The target is flap endonuclease 1 from Lygus hesperus.

Target sequence: MIFFFFFQMNALLSKIQQSAAVVELRSVETLTLDTPYVITKMVWTQTKYGPAVQVHLQELTDGQRIEGGDCFRVYLPHRISNVLTEEEVDKYNASQMLYTLVYRGKLGNAFLLDIY

Starting binder sequence: QNLKYPKNDEELYRELIDILENSELTQDRRAYLMFAIHRIKDGLMTERDFKKATRFINRILEERRRRQ

Predicted starting complex, target first:
Amino acid sequence: MIFFFFFQMNALLSKIQQSAAVVELRSVETLTLDTPYVITKMVWTQTKYGPAVQVHLQELTDGQRIEGGDCFRVYLPHRISNVLTEEEVDKYNASQMLYTLVYRGKLGNAFLLDIY
Amino acid sequence: QNLKYPKNDEELYRELIDILENSELTQDRRAYLMFAIHRIKDGLMTERDFKKATRFINRILEERRRRQ
Repeated sequence: MIFFFFFQMNALLSKIQQSAAVVELRSVETLTLDTPYVITKMVWTQTKYGPAVQVHLQELTDGQRIEGGDCFRVYLPHRISNVLTEEEVDKYNASQMLYTLVYRGKLGNAFLLDIY
Repeated sequence: QNLKYPKNDEELYRELIDILENSELTQDRRAYLMFAIHRIKDGLMTERDFKKATRFINRILEERRRRQ
């Protein structure tokens, strides 16, 4: 079985596709509740309201990303963005770790998000 | 190699940890495991999520069995 050879080719293709993709910005409230989304990339952004982090998301279904599945991005709430540093964002993007984001609904005007 | 049928969150948690520590996992599967583990720790695991996680564990165990 040429397992490692296929694995390397797939990783390169995925990297190229992610670099070329136009990724739609959505509101956090459009996420399906209690559903695991993997964070494929974090983008550090400076705004007039301070630092803000966008996360690129894809849904996990049965422990896997869906082939041809929807890719989009959302802003993390400022309370979460403010605890991240540019170095931590860079380290995440360079890592092979995937964290999961889960939207749990609103408490008042605040979006409840868990990141695992 | 035997299929697992955990009866409560504590048993499911132990099986998830065992898979995480002792299996070769893709990035996606590792992310799903971490999601499930933390849902148990936070007391947010629903019956539906429990069944899905059990099927996930057994799919991994069956794949390992077939490779032996």

Nothing here is measured in a lab: structures and outcomes alike are computed predictions.

Trial 1 makes two replacements in the binder's second helix, Gln27 to Pro and Arg39 to Met. Gln27 touches target Leu98 and hydrogen-bonds to the Gln96 backbone, while Arg39 forms a salt bridge with target Asp34. Should this variant bind worse than the starting design?

Result: Yes, it is predicted to bind worse. Pro27 keeps only the Leu98 contact and uncharged Met39 loses the bridge, so either could be responsible. The starting design remains the parent sequence, which changes only when a trial improves on it.

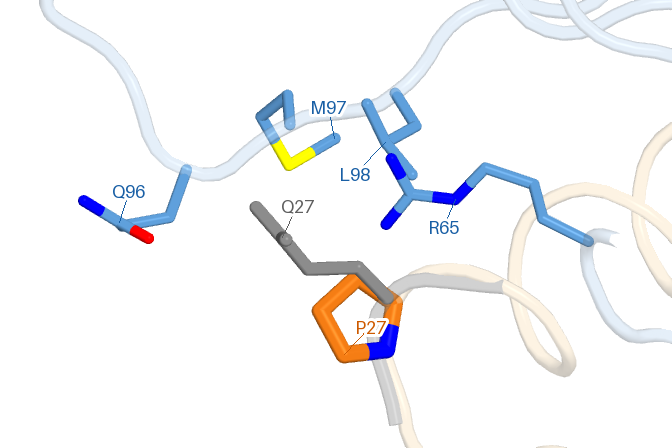
Gln27 to Pro beside target Gln96 and Leu98, with the old side chain gray, the new one orange and target residues blue. Each close-up shows one of several predicted models, with close polar atoms joined by dashes; only those that persist from model to model count as bonds in the text.

Trial 2 changes His38 to Ile in the second helix, where the histidine rests against target Tyr116. Does this leave binding unchanged?

Result: No, predicted binding falls sharply. No reliable bound arrangement emerges. A branched aliphatic side chain may be a poor substitute for a flat ring against the tyrosine.

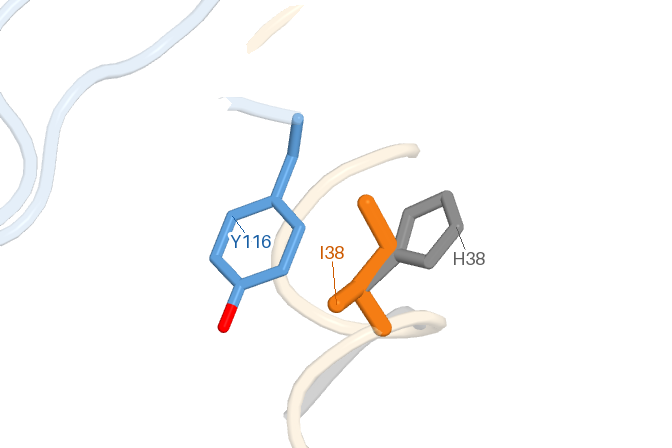
His38 to Ile, overlaid on the parent's pose beside target Tyr116.

Trial 3 changes Gln27 to Glu, at the position touching target Gln96 and Leu98. Would the binder hold on more firmly?

Result: No, it is expected to hold about as firmly, and Gln27 stays. Glu27 keeps Leu98 and pairs with target Arg65, but hydrogen bonds to target Gln96 and, from binder Ala31, to target Thr100 disappear. Gain and loss may cancel.

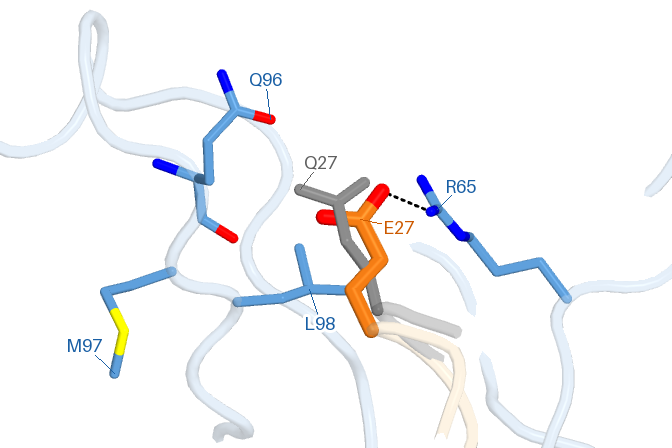
Gln27 to Glu near target Arg65, Gln96 and Leu98.

Trial 4 combines Ala31 to Arg with Arg59 to Asp. Ala31 meets target Leu98 and Thr100, while Arg59, in the third helix, hydrogen-bonds to the backbone of target Asp62. Is this a poorer binder than the parent sequence?

Result: Yes, it is predicted to be far poorer and cannot be placed with confidence. Arginine may crowd a site suited to alanine, or the new aspartate may repel Asp62.

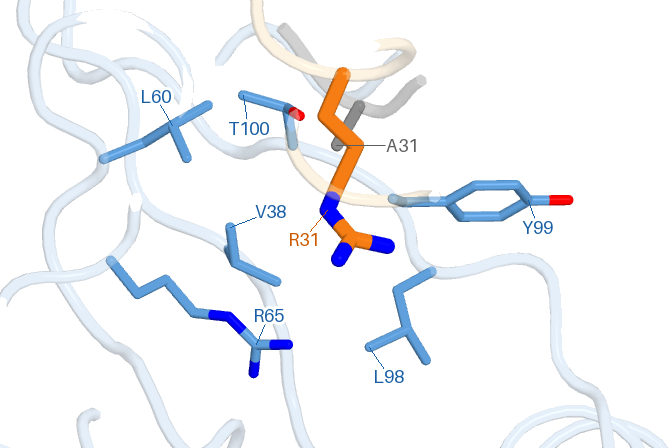
Ala31 to Arg among target Leu60, Arg65, Leu98 and Thr100.

Trial 5 changes Phe56 to Arg in the third helix, where the ring lies against target Gly63. Would binding suffer?

Result: Yes, modelled binding suffers badly, leaving no convincing complex. Glycine exposes its backbone, which a flat ring probably covers better than a flexible, charged chain does.

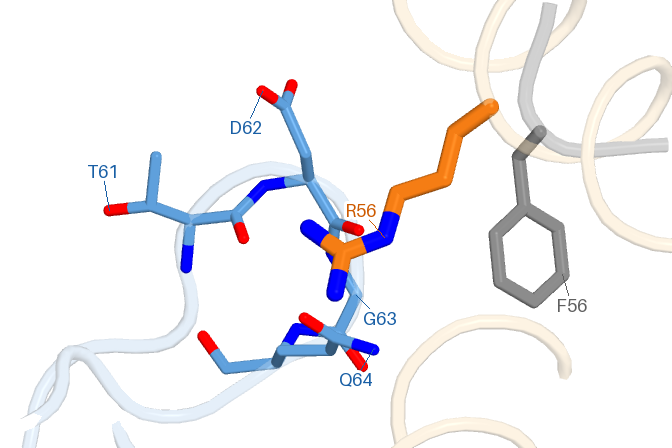
Phe56 to Arg, superimposed on the parent's pose near target Asp62 and Gly63.

Trial 6 pairs Arg29 to Trp with Phe35 to Tyr, both in the second helix. Arg29 only grazes target Gly63, whereas Phe35 sits on target Pro36, Thr100 and Val102. Does the pair weaken the interaction?

Result: Yes, the predicted interaction is much weaker and its geometry uncertain. Burying a hydroxyl on this largely nonpolar patch could be costly, though the bulky tryptophan may also contribute.

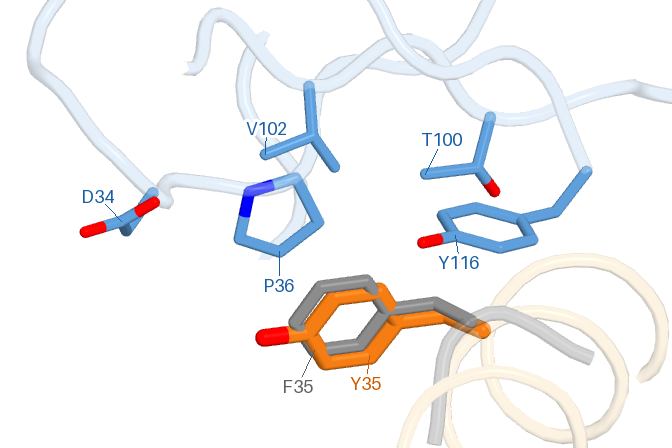
Phe35 to Tyr beside target Pro36, Thr100 and Val102.

Trial 7 changes Asp28 to Leu. This second-helix aspartate nestles against target Leu60, Gln64 and Arg65, forming a salt bridge with Arg65 and a hydrogen bond to its backbone. Should we expect worse binding?

Result: Yes, binding is predicted to be far worse, with no dependable placement. Leucine is roughly similar in shape, so the missing charge and hydrogen bonding are the likely cause.

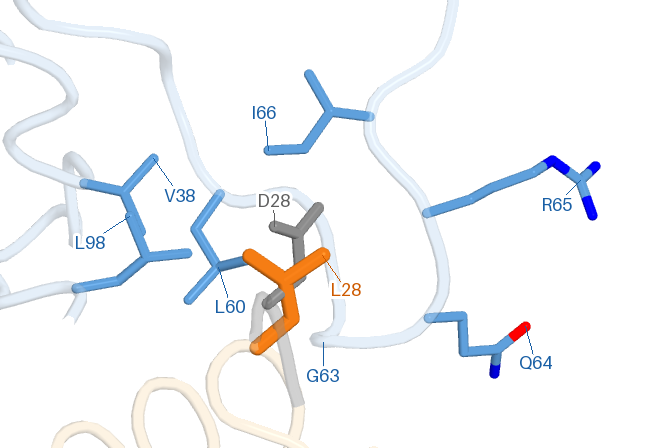
Asp28 to Leu beside target Leu60, Gln64 and Arg65.

Trial 8 changes Arg39 to Glu, reversing the charge that pairs with target Asp34. Does binding stay the same?

Result: No, computed binding goes down. Glu39 bridges to target Arg104 instead, while binder Leu44 loses touch with that arginine. The new pairing, even with added contacts from binder Gln27 and Met34, apparently fails to repay the losses.

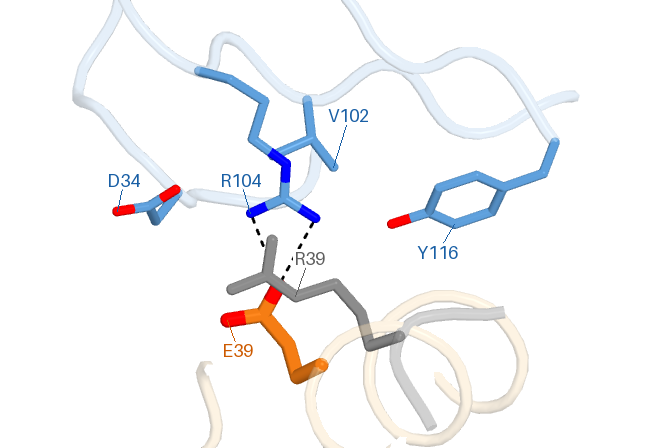
Arg39 to Glu with target Asp34 and Arg104.

Trial 9 makes Arg29 to Ser, at the fringe of target Gly63, and Phe35 to Met, over target Pro36, Thr100 and Val102. Would these replacements give a firmer hold?

Result: No, the predicted hold is much looser, and the binder's position is unresolved. Methionine is hydrophobic but may lack the broad face this patch needs. An effect of serine cannot be excluded.

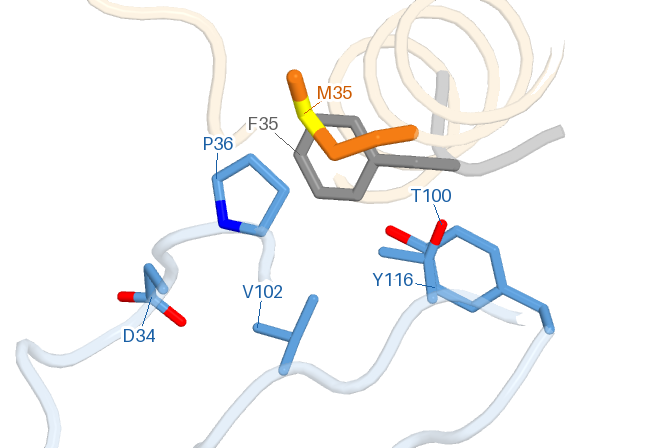
Phe35 to Met near target Pro36, Thr100 and Val102.

Trial 10 changes Arg29 to Glu, where the arginine just brushes target Gly63. Is the variant a poorer binder?

Result: No, it is predicted to be equivalent, and Arg29 stays. Glu29 makes a backbone-to-backbone hydrogen bond with Gly63, while binder Ala31 loses its bond to target Thr100. Charge here seems to matter little in this pose.

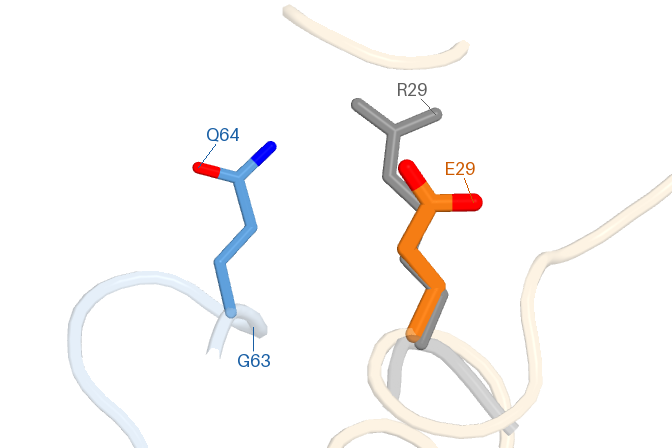
Arg29 to Glu beside target Gly63 and Gln64.

Trial 11 combines Gln27 to Pro with Lys52 to His. Gln27 contacts target Gln96 and Leu98, while Lys52, in the third helix, has no consistent target partner. If both were made, would binding suffer?

Result: No, predicted binding improves, and this becomes the parent sequence. Pro27 retains Leu98, and His52 leans on target Pro36 and hydrogen-bonds to the Asp34 backbone. The binder shifts: its Thr26 and Asp28 gain hydrogen bonds to target Gln64, while its Phe35 leaves Pro36 and its Arg39 leaves Asp34. His52 plausibly supplies a new anchor, but neither replacement is tested alone.

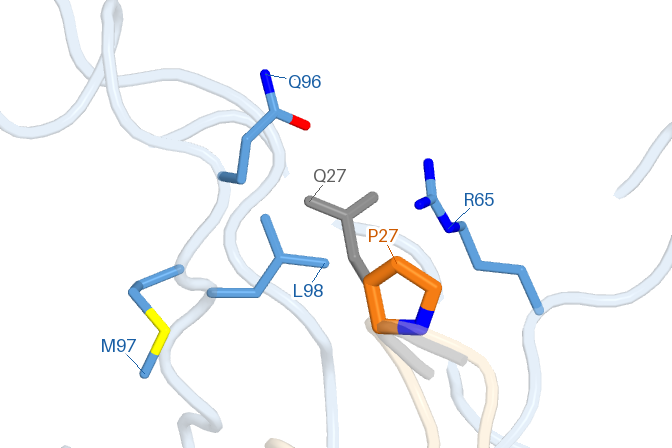
Gln27 to Pro near target Gln96, Met97 and Leu98.

Trial 12 changes Asp42 to Lys in the second helix. Asp42 originally lay near target Asp114 and bonded to Tyr116, but now has no stable target contact. Does this weaken the interaction?

Result: No, the modelled interaction tightens, and Lys42 is carried forward. The contacts do not explain why: lysine finds no lasting partner, and binder Pro27, Ala31 and Met34 lose interactions. Relief of longer-range repulsion from Asp114 is one possibility.

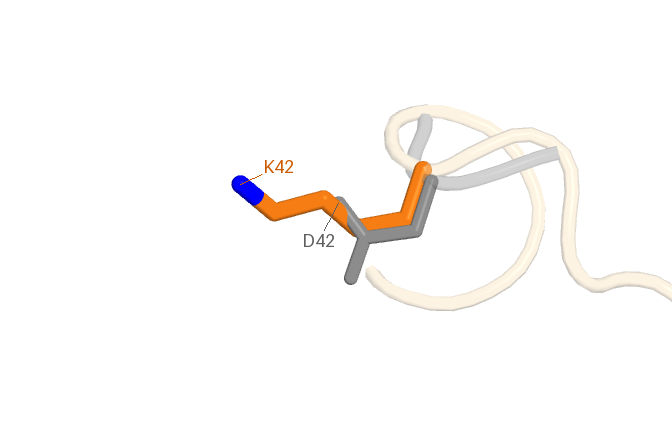
Asp42 to Lys, with no target residue close enough to draw.

Trial 13 makes Ala31 to Tyr and Tyr32 to Gln in the second helix. Ala31 touches target Leu98, and Tyr32 lies against target Pro36 and Gly63. Should this variant bind worse than the parent sequence?

Result: Yes, it is expected to bind far worse, with no trustworthy pose. As with arginine earlier, position 31 may lack room, although losing the ring at 32 could matter as much.

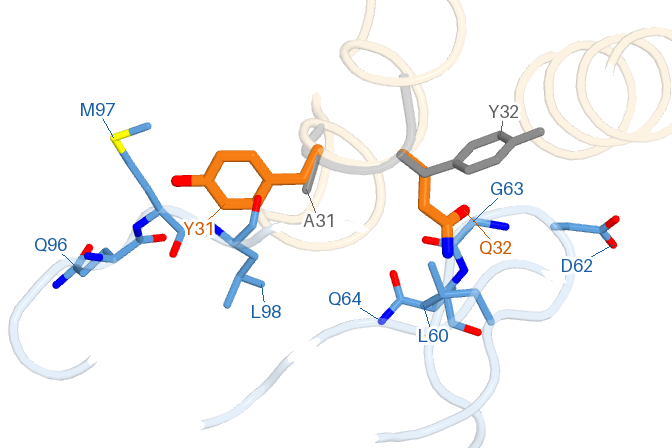
Ala31 to Tyr and Tyr32 to Gln, overlaid on the parent's pose near target Gly63 and Leu98.

Trial 14 changes His38 to Gly, removing the side chain that meets target Tyr116. Is binding left unchanged?

Result: No, predicted binding drops steeply. Glycine scarcely reaches Tyr116, and binder Ala31 regaining its bond to target Thr100 does not compensate. Together with the isoleucine trial, this suggests the ring matters. Glycine may also loosen the helix.

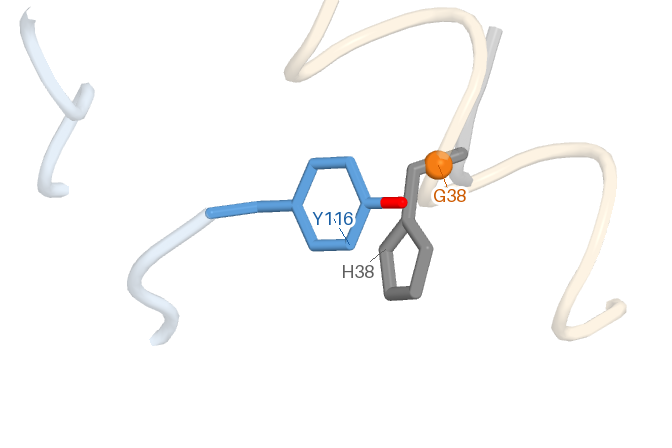
His38 to Gly beside target Tyr116.

Trial 15 pairs Phe35 to Leu with Asp49 to Glu. Phe35 now covers target Thr100, Val102, Asp114 and Tyr116, while third-helix Asp49 forms a salt bridge with target Arg104. Would the binder grip more firmly?

Result: No, the computed grip is far weaker, with no clear binding mode. Both replacements preserve general chemistry, so shape probably matters: leucine may underfill the patch, or glutamate may misplace the charge.

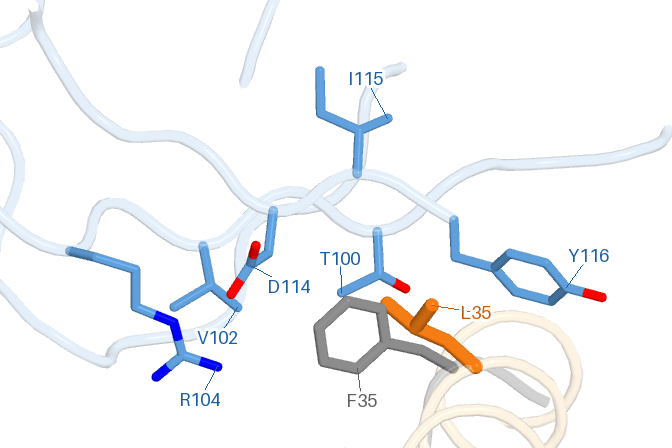
Phe35 to Leu, laid over the parent's pose near target Thr100, Val102, Asp114 and Tyr116.

Trial 16 makes Asp28 to His and Arg29 to Gln. Asp28 holds target Leu60, Gln64 and Arg65, and Arg29 now hydrogen-bonds to the backbones of target Asp62 and Gly63. Is this a poorer binder?

Result: Yes, it is predicted to be much poorer, and its placement is doubtful. Losing the Arg65 salt bridge would fit the earlier leucine result at 28, but Gln29 may share the blame.

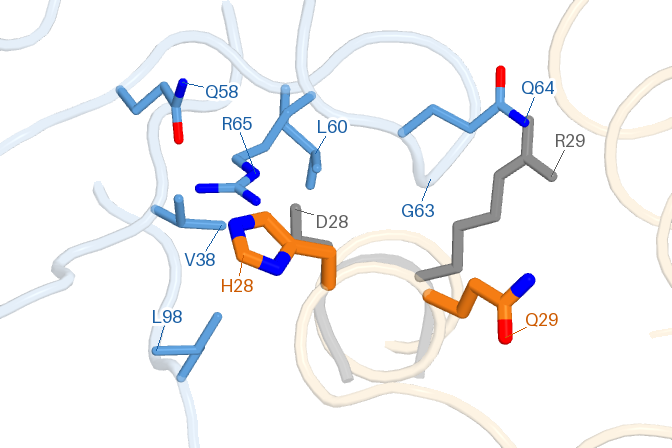
Asp28 to His and Arg29 to Gln near target Gly63, Gln64 and Arg65.

Trial 17 combines Met34 to Arg with Arg48 to Pro. Second-helix Met34 hardly reaches target Tyr116, and third-helix Arg48 rests on target Asp34. Would binding suffer?

Result: No, binding is predicted to improve, and both enter the parent sequence. Arg34 lies along target Met97, Tyr99 and Tyr116 and hydrogen-bonds to the Leu98 backbone. Pro48 keeps the Asp34 contact, and binder Arg39 settles against target Asp114. Arginine's long stem and polar tip seem well suited here, though proline's share is unknown.

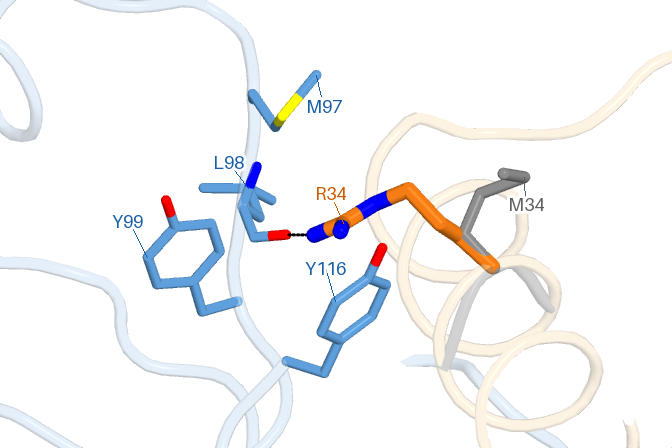
Met34 to Arg among target Met97, Leu98, Tyr99 and Tyr116.

Trial 18 changes Pro27 to Tyr, where proline now only skims target Leu98. Does this weaken the interaction?

Result: No, the predicted interaction is essentially unaffected, and Pro27 stays. Tyr27 touches and hydrogen-bonds to target Gln96, perhaps offset by binder Asp28 slipping off target Leu60.

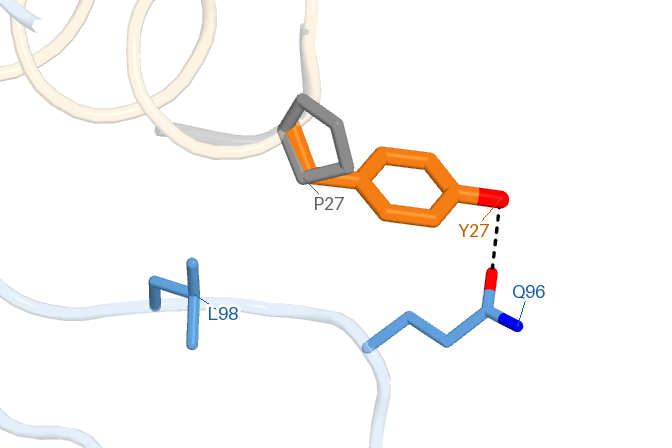
Pro27 to Tyr beside target Gln96 and Leu98.

Trial 19 changes Arg29 to Asp, where arginine runs along target Asp62, Gly63 and Gln64. Should the variant bind worse than the parent sequence?

Result: Yes, it is predicted to bind far worse. Asp29 makes only glancing contact with Gly63, binder Thr26 loses Gln64, and binder Asp28 loses target Leu60, despite new third-helix contacts with Asp62. Since glutamate was tolerated earlier, position 29 may matter more after the shift, or the shorter aspartate may suit the helix less.

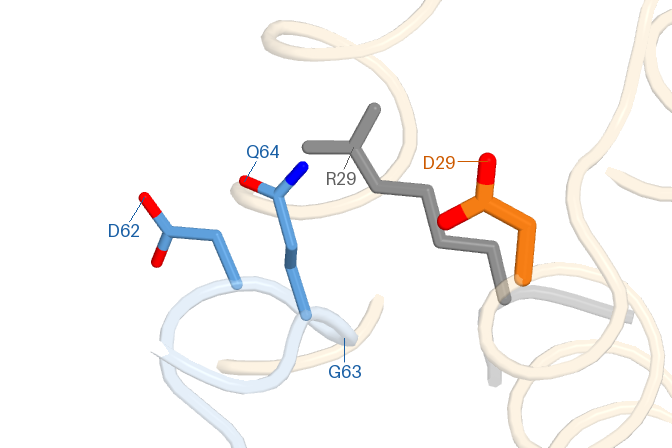
Arg29 to Asp beside target Asp62, Gly63 and Gln64.

The best design comes from trial 17 and is predicted to bind far better than the start, with a confidently modelled interface. It carries Gln27 to Pro, Met34 to Arg, Asp42 to Lys, Arg48 to Pro and Lys52 to His.

Final sequence: QNLKYPKNDEELYRELIDILENSELTPDRRAYLRFAIHRIKKGLMTEPDFKHATRFINRILEERRRRQ

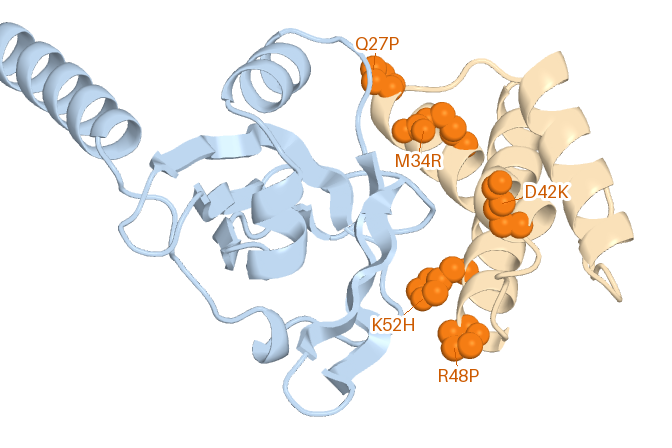
The final complex, with the target pale blue, the binder pale orange and side chains that differ from the start as orange spheres.

What does this target want from a binder? The predictions favor a second helix with aspartate at 28 for target Arg65, arginine at 29 along the neighboring target loop, and histidine at 38 against target Tyr116, backed by third-helix phenylalanine at 56 over target Gly63. Paired replacements suggest, less certainly, a small residue at 31, tyrosine at 32, phenylalanine at 35, arginine at 34 reaching target Tyr99, and histidine at 52 beside target Pro36. Lysine is preferred to aspartate at 42, while 27 accepts varied side chains. The predictions disfavor removing the charge at 28, stripping rings from the interface, and placing aspartate at 29 or glutamate at 39. They probably also disfavor bulk at 31.